A single lysine stands out among the leucines and aromatic rings on the helical side of this binding site. Beside those helices runs a strand bearing glutamates. The target is a LytTR family DNA-binding domain-containing protein from Lactobacillus, and the binder is a 93-residue minibinder.

Target sequence: MKPSDVILVRVEGGGTVIYTGKGKYFSRKRLYEVYQQLGQDFMQISKQAVVNLTCLESVEASFNGTMFLRLEHGLSDYISRKYLPEFKRYLGL

Starting binder sequence: MEKKLSDLTPEQKKAALDAIDIAQDAAKAGFKSVVGFDGNDDDASILLIFELDPKEGEVVLAEIIRRLSKKGRVEVEDDGDRKVLRLSPREEQ

In silico complex, binder last:
């Protein structure tokens, strides 16, 4: 599986789930280990998730300050407030 | 054809960051908003979509349009009870 096929990586049920356009795959590796294999277009958005920024389609802002990321193939996740400054810094570069 | 954040040029990414910051300010004022991307690689537009607050939506919308106009051309579209603001690259001669 190529890193470019990966859309979202998320910790679920004691393992790491790798979401692609063709389906999801389970890994026994920890999130940071999978993240290390993915390369430059990936960013951690919470303690539990890494996202492929090339797959980001929209960002929804809520009144409480959280942000919801919509990705390709109907995938989505929330960016944690702790990671939001890094996400904004990435956009500003 | 839908576009993704990574399809944007560095200048367009900075405009997207500005739109995201404006969307967060709007959300704090009670206006849920979405930042999306539309157009082709050379003319990609940034969409800012609001659900209107009948009581204060007009004043907040005017301020949002003012801020976005500093970043590029703004077109306003009415989509029922939603406003769609299209921010396009400024064509200065």
């Amino acid at each position: 599986m190529k890193p470019s096929d990966v859309i979202l990586v998320r910790v679920e049920g004691g393992g790491t789930v790798i979401y692609t356009g063709k389906g999801k795959y389970f890994s026994r590796k920890r999130l940071y280990e999978v993240y290390q294999q993915l390369g430059q277009d990936f960013m951690q958005i919470s303690k539990q998730a890494v996202v492929n920024l090339t797959c980001l389609e929209s960002v929804e802002a809520s009144f409480n300050g959280t942000m919801f990321l919509r990705l390709e193939h109907g995938l989505s996740d929330y960016i944690s407030r702790k990671y939001l400054p890094e996400f904004k810094r990435y956009l500003g570069l | 054809m839908e576009k993704k954040l990574s399809d944007l040029t560095p200048e367009q990414k900075k405009a997207a960051l500005d739109a995201i910051d404006i969307a967060q300010d709007a959300a704090k004022a009670g206006f849920k908003s979405v930042v999306g991307f539309d157009g082709n690689d050379d003319d990609a537009s940034i969409l800012l979509i609001f659900e209107l607050d009948p009581k204060e939506g007009e004043v907040v919308l005017a301020e949002i349009i003012r801020r976005l106009s500093k970043k590029g051309r703004v077109e306003v579209e009415d989509d029922g009870d939603r406003k769609v603001l299209r921010l396009s690259p400024r064509e200065e001669q």

All structures and binding effects described here are computed, not measured. Every substitution is in the binder, and each mutant is compared with the parent, meaning the best design up to that point.

## Mutant Q24E/L52I

How does predicted binding shift, if at all, with Q24E/L52I? It shifts upward, and both substitutions are carried forward.

In the binder's first helix, Q24 rests against target M67 and hydrogen-bonds to target K88. Glutamate has nearly the same shape, so it keeps the M67 contact while turning the hydrogen bond into a salt bridge. Binder position 52, in a loop, has no lasting target contact as either leucine or isoleucine. The new charge pair is the likelier cause, although the two substitutions are not tested separately.

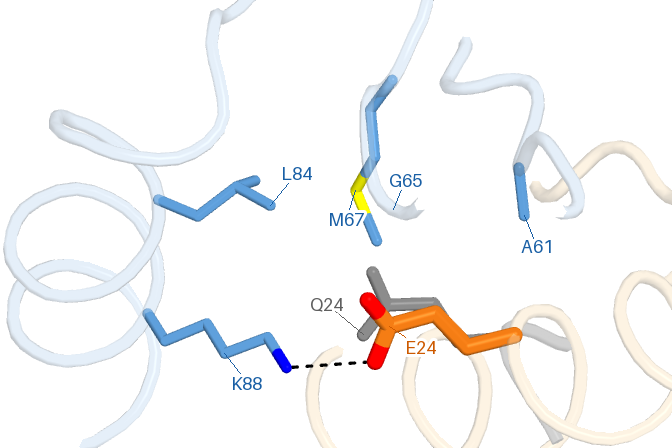
Q24E is shown with the old side chain in gray, the new one in orange, and target A61, G65, M67, L84 and K88 in blue. These views use one predicted model apiece and draw its polar contacts as dashes; some don't hold up in repeat predictions, and the text doesn't count them.

## Mutant E24A

Is E24A predicted to bind the target more strongly? No, it appears to bind more weakly, so the parent stays.

Alanine gives up the salt bridge to target K88 and only grazes target A61 and M67. It suits a helix well, but probably lacks both the reach and the charge that make glutamate useful here.

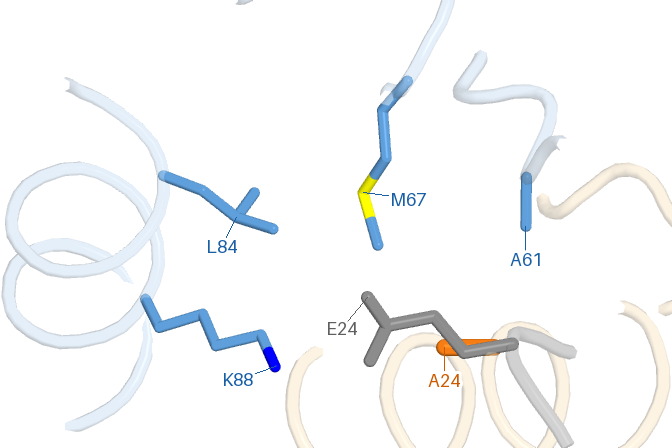
E24A is shown beside target A61, M67, L84 and K88.

## Mutant E24F

Would E24F be expected to lose grip on the target? Yes, its modelled grip loosens, and E24 is retained.

The ring lies against target A61, G65, T66, M67 and L84, but cannot form a salt bridge with K88. Elsewhere, binder I20 trades target M67 for V59, and binder K4 and V35 gain packing, while binder L5 and S6 lose their hydrogen bonds to the target backbone. Broader packing apparently does not repay the lost polar interactions.

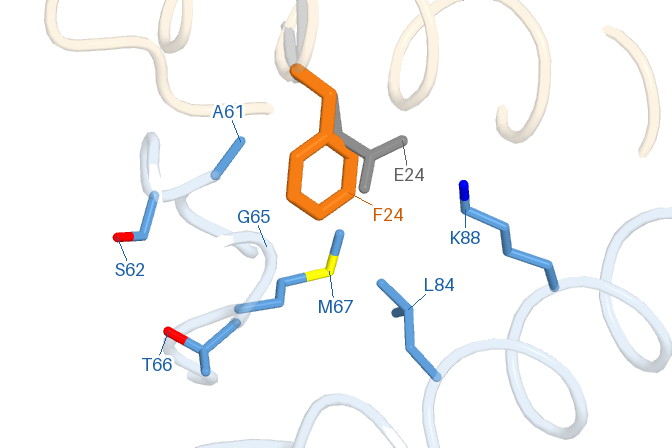
E24F is shown among target A61, S62, G65, T66, M67, L84 and K88.

## Mutant E2Q

Does E2Q confer improved recognition of the target? Yes, predicted recognition improves, and this mutant becomes the parent.

In the binder's N-terminal loop, E2 sits close to target E57, bringing two negative charges together. Glutamine is similar in size but neutral, and it settles against E57. Relief of that repulsion is the simplest explanation.

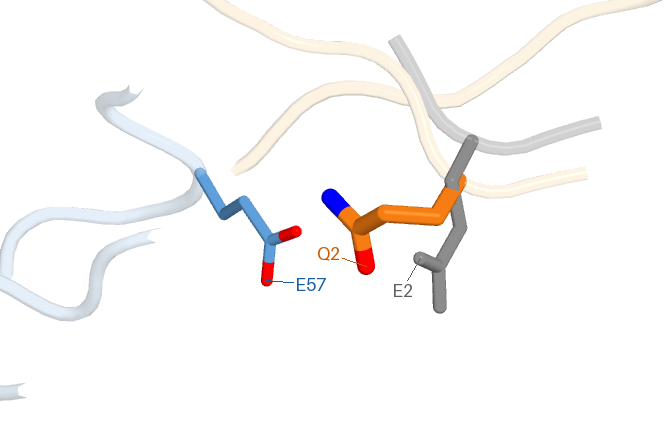
E2Q is shown next to target E57.

## Mutant L17V/V35I

Does L17V/V35I reduce the binder's predicted affinity? Yes, it reduces it, and neither substitution is kept.

Binder position 17, in the first helix, still contacts target K88 and L91. Position 35, in the first strand, keeps its backbone hydrogen bond to target V59. However, binder L5, A27 and K32 lose their packing against target Y90, S62 and E60, respectively, while binder K4 gains contact with target C55. Valine is shorter than leucine and less comfortable in a helix, which may shift the fit, but the larger isoleucine could also be responsible.

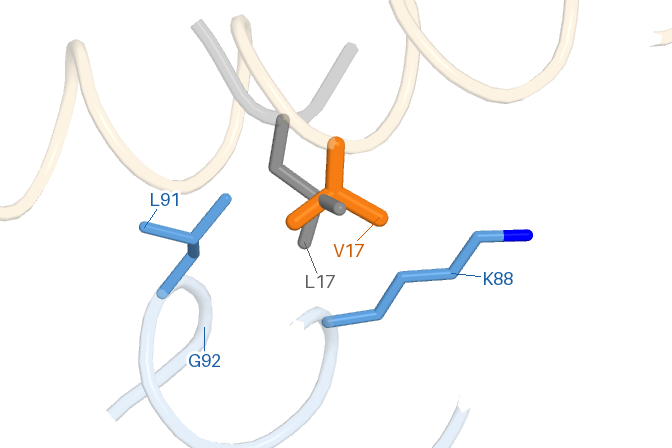
L17V is shown with target K88, L91 and G92.

## Mutant K4A

How does K4A compare with the parent? It is predicted to underperform by a wide margin and is set aside.

In the parent, K4 of the N-terminal loop lies against target E72 and forms a salt bridge with it. Alanine removes the charge and most of the side chain, and the mutant cannot be placed reliably on the target. This suggests that the lysine helps anchor the loop.

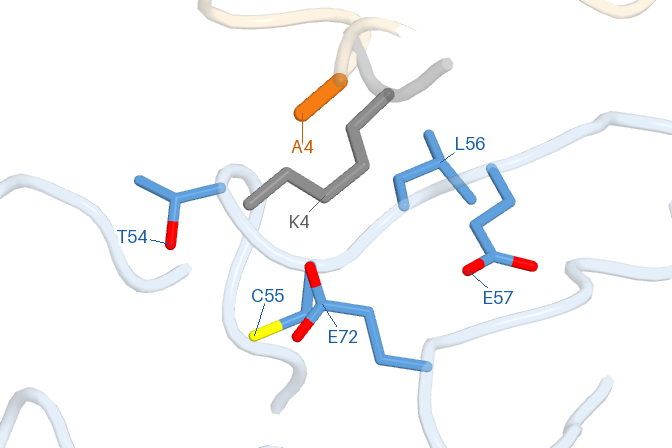
K4A is shown near target T54, C55, L56, E57 and E72.

## Mutant S33L

Which way, if either, does binding move with S33L? Predicted binding moves sharply downward, so S33 stays.

In the binder's first strand, S33 makes a backbone hydrogen bond with target A61. Leucine loses that bond and merely brushes target V59, E60 and A61. Some packing appears elsewhere, but binder Q2 leaves target E57 and binder S6 loses its hydrogen bond to target T54. A bulkier side chain may keep the two backbones from lining up, even though it takes no part in the bond itself.

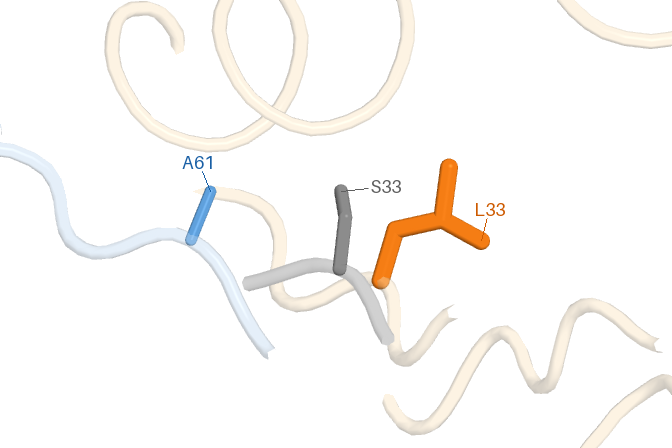
S33L is shown beside target A61.

## Mutant L5V

Is L5V predicted to bind more strongly? No, it appears to bind far more weakly, and the parent is unchanged.

Binder L5 does two jobs in the N-terminal loop: its backbone hydrogen-bonds to target L56, and its side chain nestles against target L56, Y90 and L91. With valine, no dependable binding arrangement emerges. Valine is also hydrophobic, so leucine's extra reach and different branching probably matter.

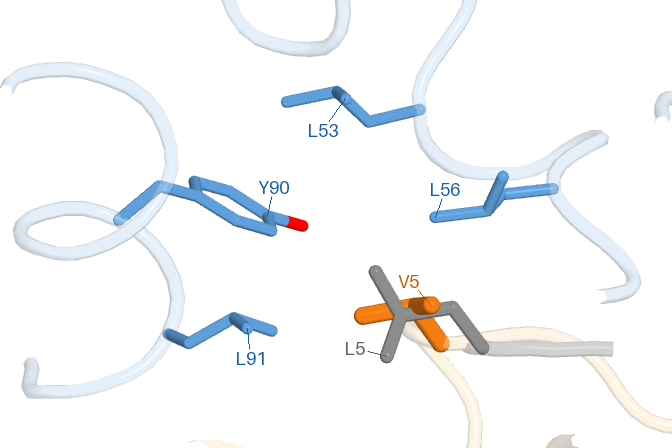
L5V is shown with target L53, L56, Y90 and L91.

## Mutant I20V/V34Y

If I20V/V34Y were made, would it lose grip on the target? Yes, its grip is predicted to loosen greatly, and the pair is dropped.

In the parent, helix residue I20 touches target M67 and F87, while strand residue V34 lies against target E60. The mutant's position on the target is uncertain. Trimming I20 may weaken hydrophobic packing, and tyrosine may crowd the paired strands, but the effects cannot be separated.

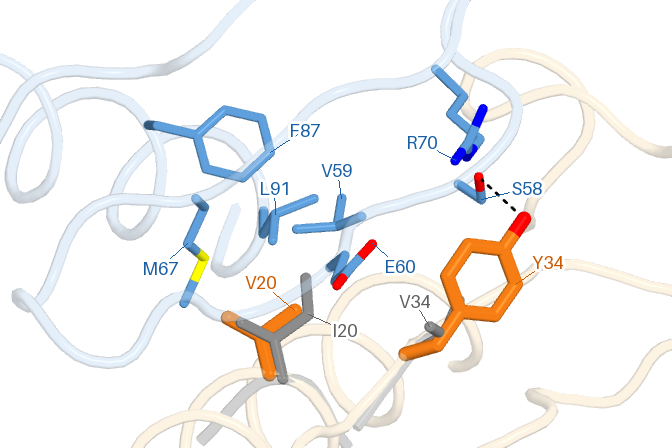
I20V/V34Y is shown with target residues including V59, E60, M67 and F87.

## Mutant L17D/V35H

Does L17D/V35H improve recognition of the target? No, predicted recognition becomes much worse, and the parent stands.

Binder L17 normally leans on target K88 and L91, and binder V35 pairs its backbone with target V59. The mutant yields no trustworthy complex. Aspartate might seem a good partner for the lysine, but it is short, unfavorable in helices and costly to bury beside a leucine. Histidine could also disturb the strand, so neither takes the blame alone.

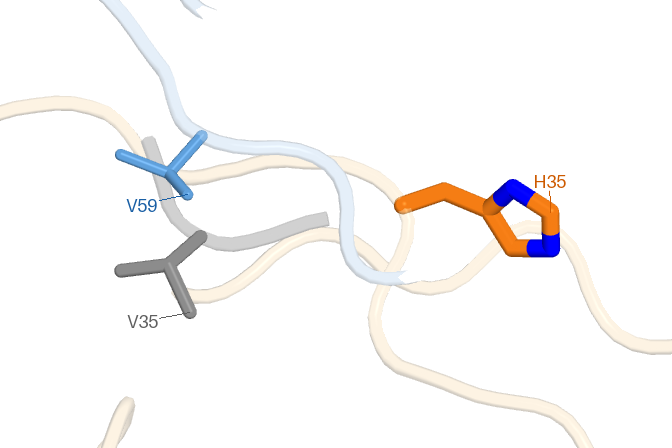
V35H is shown near target V59, with the mutant laid onto the parent's pose.

## Mutant A27W/G36A

Does A27W/G36A lower the computed affinity? No, it raises it, and both substitutions enter the parent.

In the binder's first helix, A27 contacts target A61 and S62. Tryptophan keeps both and extends to target F63, while binder I20 gains contact with target V59. Strand position 36 only skims target E57 and S58 before and after. The aromatic contact could help, but so could replacing a flexible glycine in the strand, and this mutant does not distinguish the two.

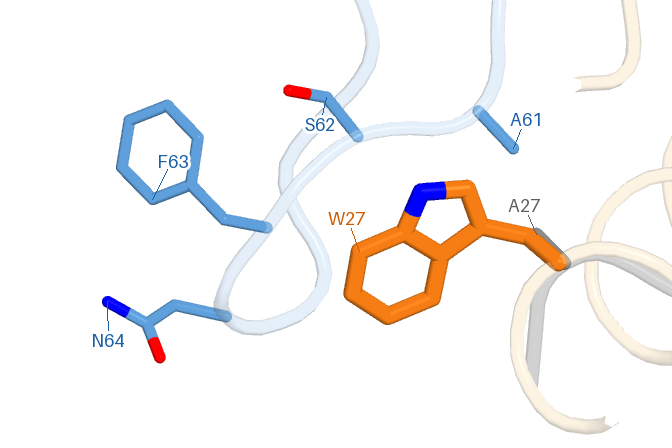
A27W is shown with target A61, S62, F63 and N64.

## Mutant V59A

How does V59A measure up to the parent? It probably matches it in predicted binding and is not adopted.

This is the binder's own V59, in its second helix. Neither valine nor alanine makes a persistent target contact there, which fits the lack of a clear effect.

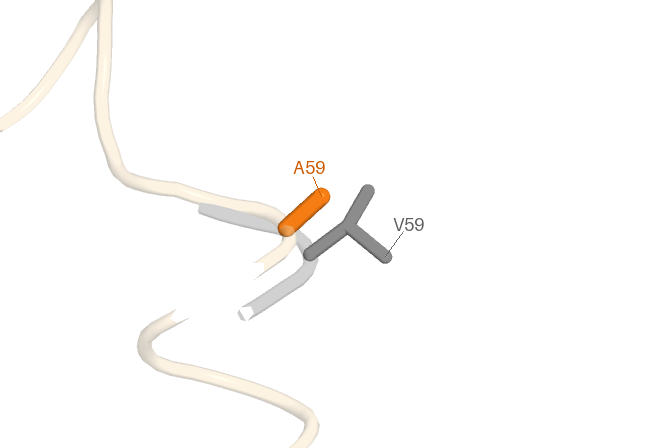
V59A is shown with no target residue close enough to draw.

## Mutant L5H/K13L

What happens to predicted binding with L5H/K13L? It falls steeply, and neither substitution is kept.

The parent's L5 sits against target L56, Y90 and L91, whereas its K13, in the first helix, scarcely reaches target Y90 and L91. The mutant has no well-defined placement. Polar histidine is plausibly a poor fit for that hydrophobic patch, in line with the sensitivity seen in L5V, though K13L may contribute.

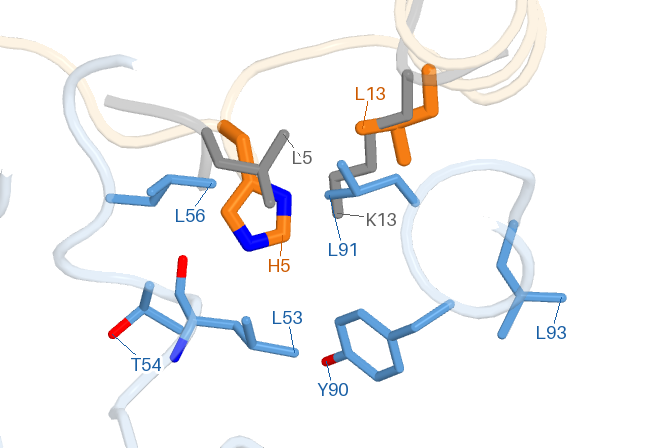
L5H/K13L is shown with target L53, T54, L56, Y90, L91 and L93.

## Mutant W27A/V60Y

Is W27A/V60Y predicted to bind more strongly? No, it appears comparable, so the parent keeps W27 and V60.

Returning to alanine preserves contact with target A61 and S62 but gives up F63. Binder I20 loses target V59, and binder L5 gains target L53. Binder position 60, in the second helix, has no regular target contact with either side chain. The F63 contact therefore looks dispensable. G36A, still present here, may account for some of the earlier gain, unless V60Y is masking a loss.

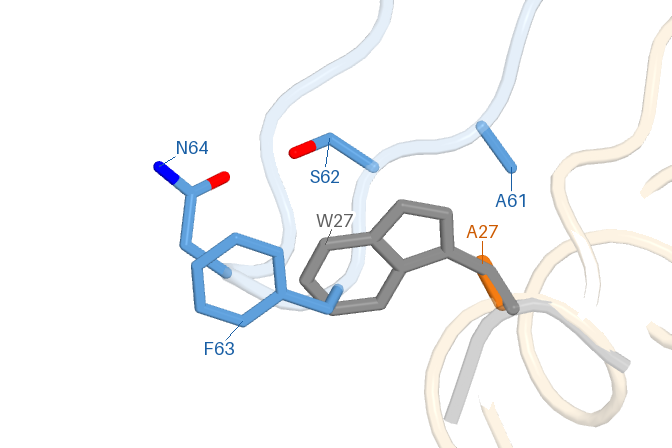
W27A is shown with target A61, S62, F63 and N64.

## Mutant V60Y/A62E

Would V60Y/A62E loosen the binder's grip? No, its modelled grip stays about the same, and the parent is retained.

Both positions lie in the binder's second helix, and neither engages the target consistently before or after. Together with V59A, this suggests that this stretch of the helix tolerates changes in size and charge.

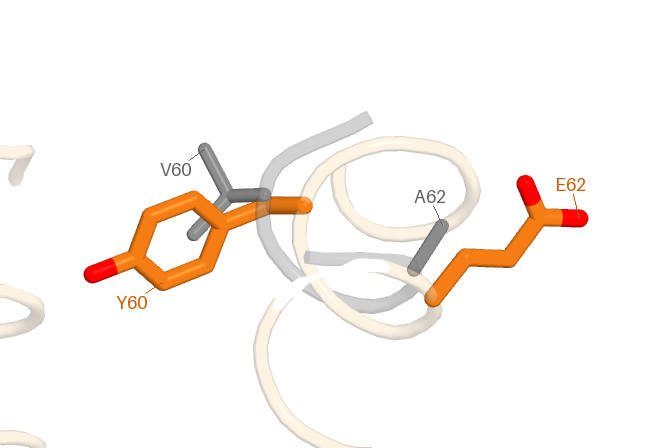
V60Y/A62E is shown with no target residue near enough to appear.

## Mutant A44N

Does A44N give better recognition of the target? No, computed recognition worsens greatly, and A44 stays.

Position 44 lies in the binder's second strand, where neither residue holds a contact with the target. The contacts do not explain this result. One possibility is that the larger, polar asparagine disturbs the binder's own fold.

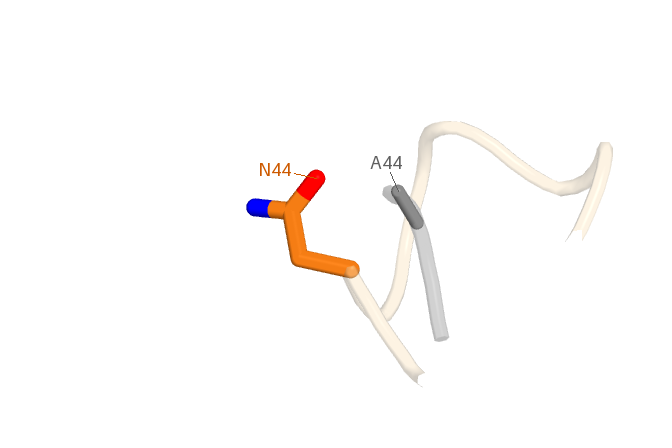
A44N is shown with no target residue within drawing range.

## Mutant K3M/P10I

Does K3M/P10I reduce the expected affinity? Yes, it reduces it severely, and the pair is discarded.

Binder position 3, in the N-terminal loop, makes only glancing contact with target L56 and E57 in both designs. The same holds for binder position 10, in the first helix, and target L93. The contacts again offer no explanation. Lysine's charge may suit the nearby acidic surface, or proline may help define the start of the helix.

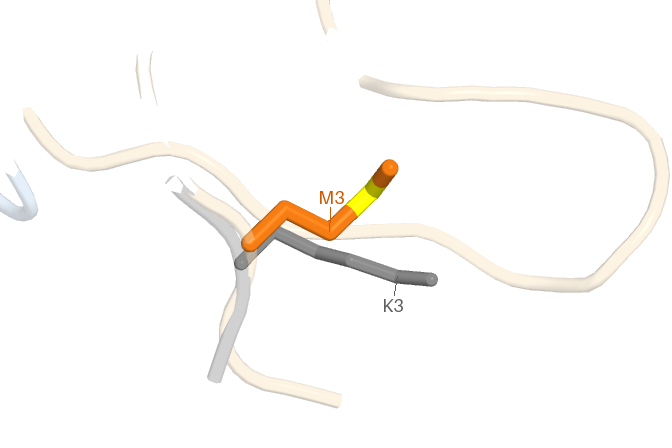
K3M is shown with no target residue close enough to include.

## Mutant K32Q/V35I

How does K32Q/V35I fare against the parent? It is predicted to do far worse and is not carried forward.

Binder K32, in the loop before the first strand, forms a salt bridge with target E60 that neutral glutamine cannot make. Binder V35 bonds to the backbone of target V59. The mutant's docking is too uncertain to read. Losing the charge pair is a plausible cause, but V35I also appears in the weaker L17V/V35I and may share responsibility.

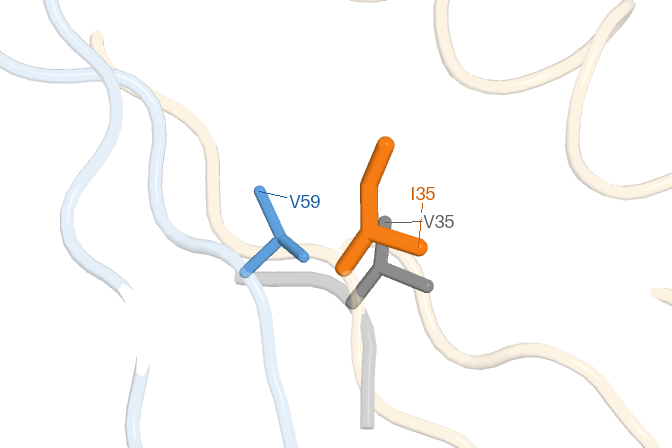
V35I is shown beside target V59.

## Mutant W27Y/F37R

How does binding shift, if at all, with W27Y/F37R? It is predicted to shift far downward, leaving the parent in place.

In the parent, W27 covers target A61, S62 and F63, while F37, in the first strand, rests on target L56 and E57. No convincing bound arrangement is found for the mutant. Since position 27 accepts both alanine and tryptophan, suspicion falls mainly on F37R, though it is not isolated. Arginine could in principle pair with E57, but it would sacrifice the ring's hydrophobic packing.

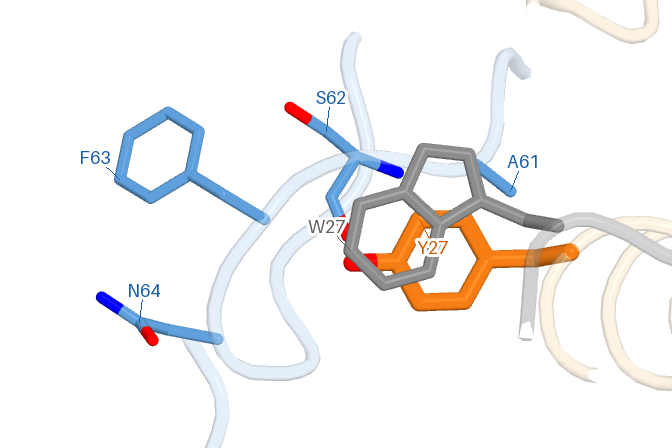
W27Y is shown near target A61, S62, F63 and N64, with the mutant laid onto the parent's pose.

## The best design

The best design carries E2Q/Q24E/A27W/G36A/L52I. It is predicted to bind far better than the starting design, and its interface is modelled with confidence.

Final binder sequence: MQKKLSDLTPEQKKAALDAIDIAEDAWKAGFKSVVAFDGNDDDASILLIFEIDPKEGEVVLAEIIRRLSKKGRVEVEDDGDRKVLRLSPREEQ

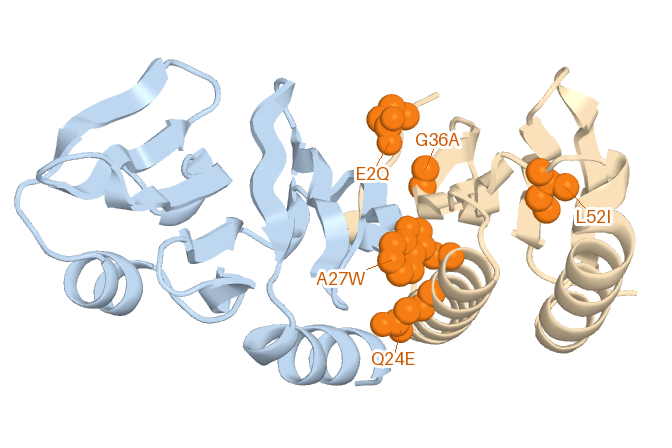
The whole final complex is shown with the target in pale blue, the binder in pale orange, and the side chains that differ from the start as orange spheres.

## What this target wants

In the binder's N-terminal loop, the predictions favor neutral glutamine at position 2 beside target E57, lysine at 4 for target E72, and leucine at 5 against target L56, Y90 and L91. Binder S6 adds a hydrogen bond to the backbone of target T54.

Along the first helix, they favor glutamate at 24, which joins binder D21 in pairing with target K88. Hydrophobic L17 and I20 are best kept, although each is changed only alongside another substitution. Binder W27 reaches target F63, but alanine there can perform comparably.

Around the first strand, they favor preserving the backbone bonds from binder S33 and V35 to target A61 and V59, with a small side chain at 33. Paired substitutions give less direct support for binder K32 and V34 against target E60, alanine at 36, and the ring of F37 against target L56 and E57.

The predictions disfavor placing like charges together, removing salt bridges, shortening the leucine at binder position 5, and adding bulk at the cost of hydrogen bonds. Binder positions 59, 60 and 62 look tolerant, but A44N and K3M/P10I warn that a residue with little or no target contact is not necessarily free to change.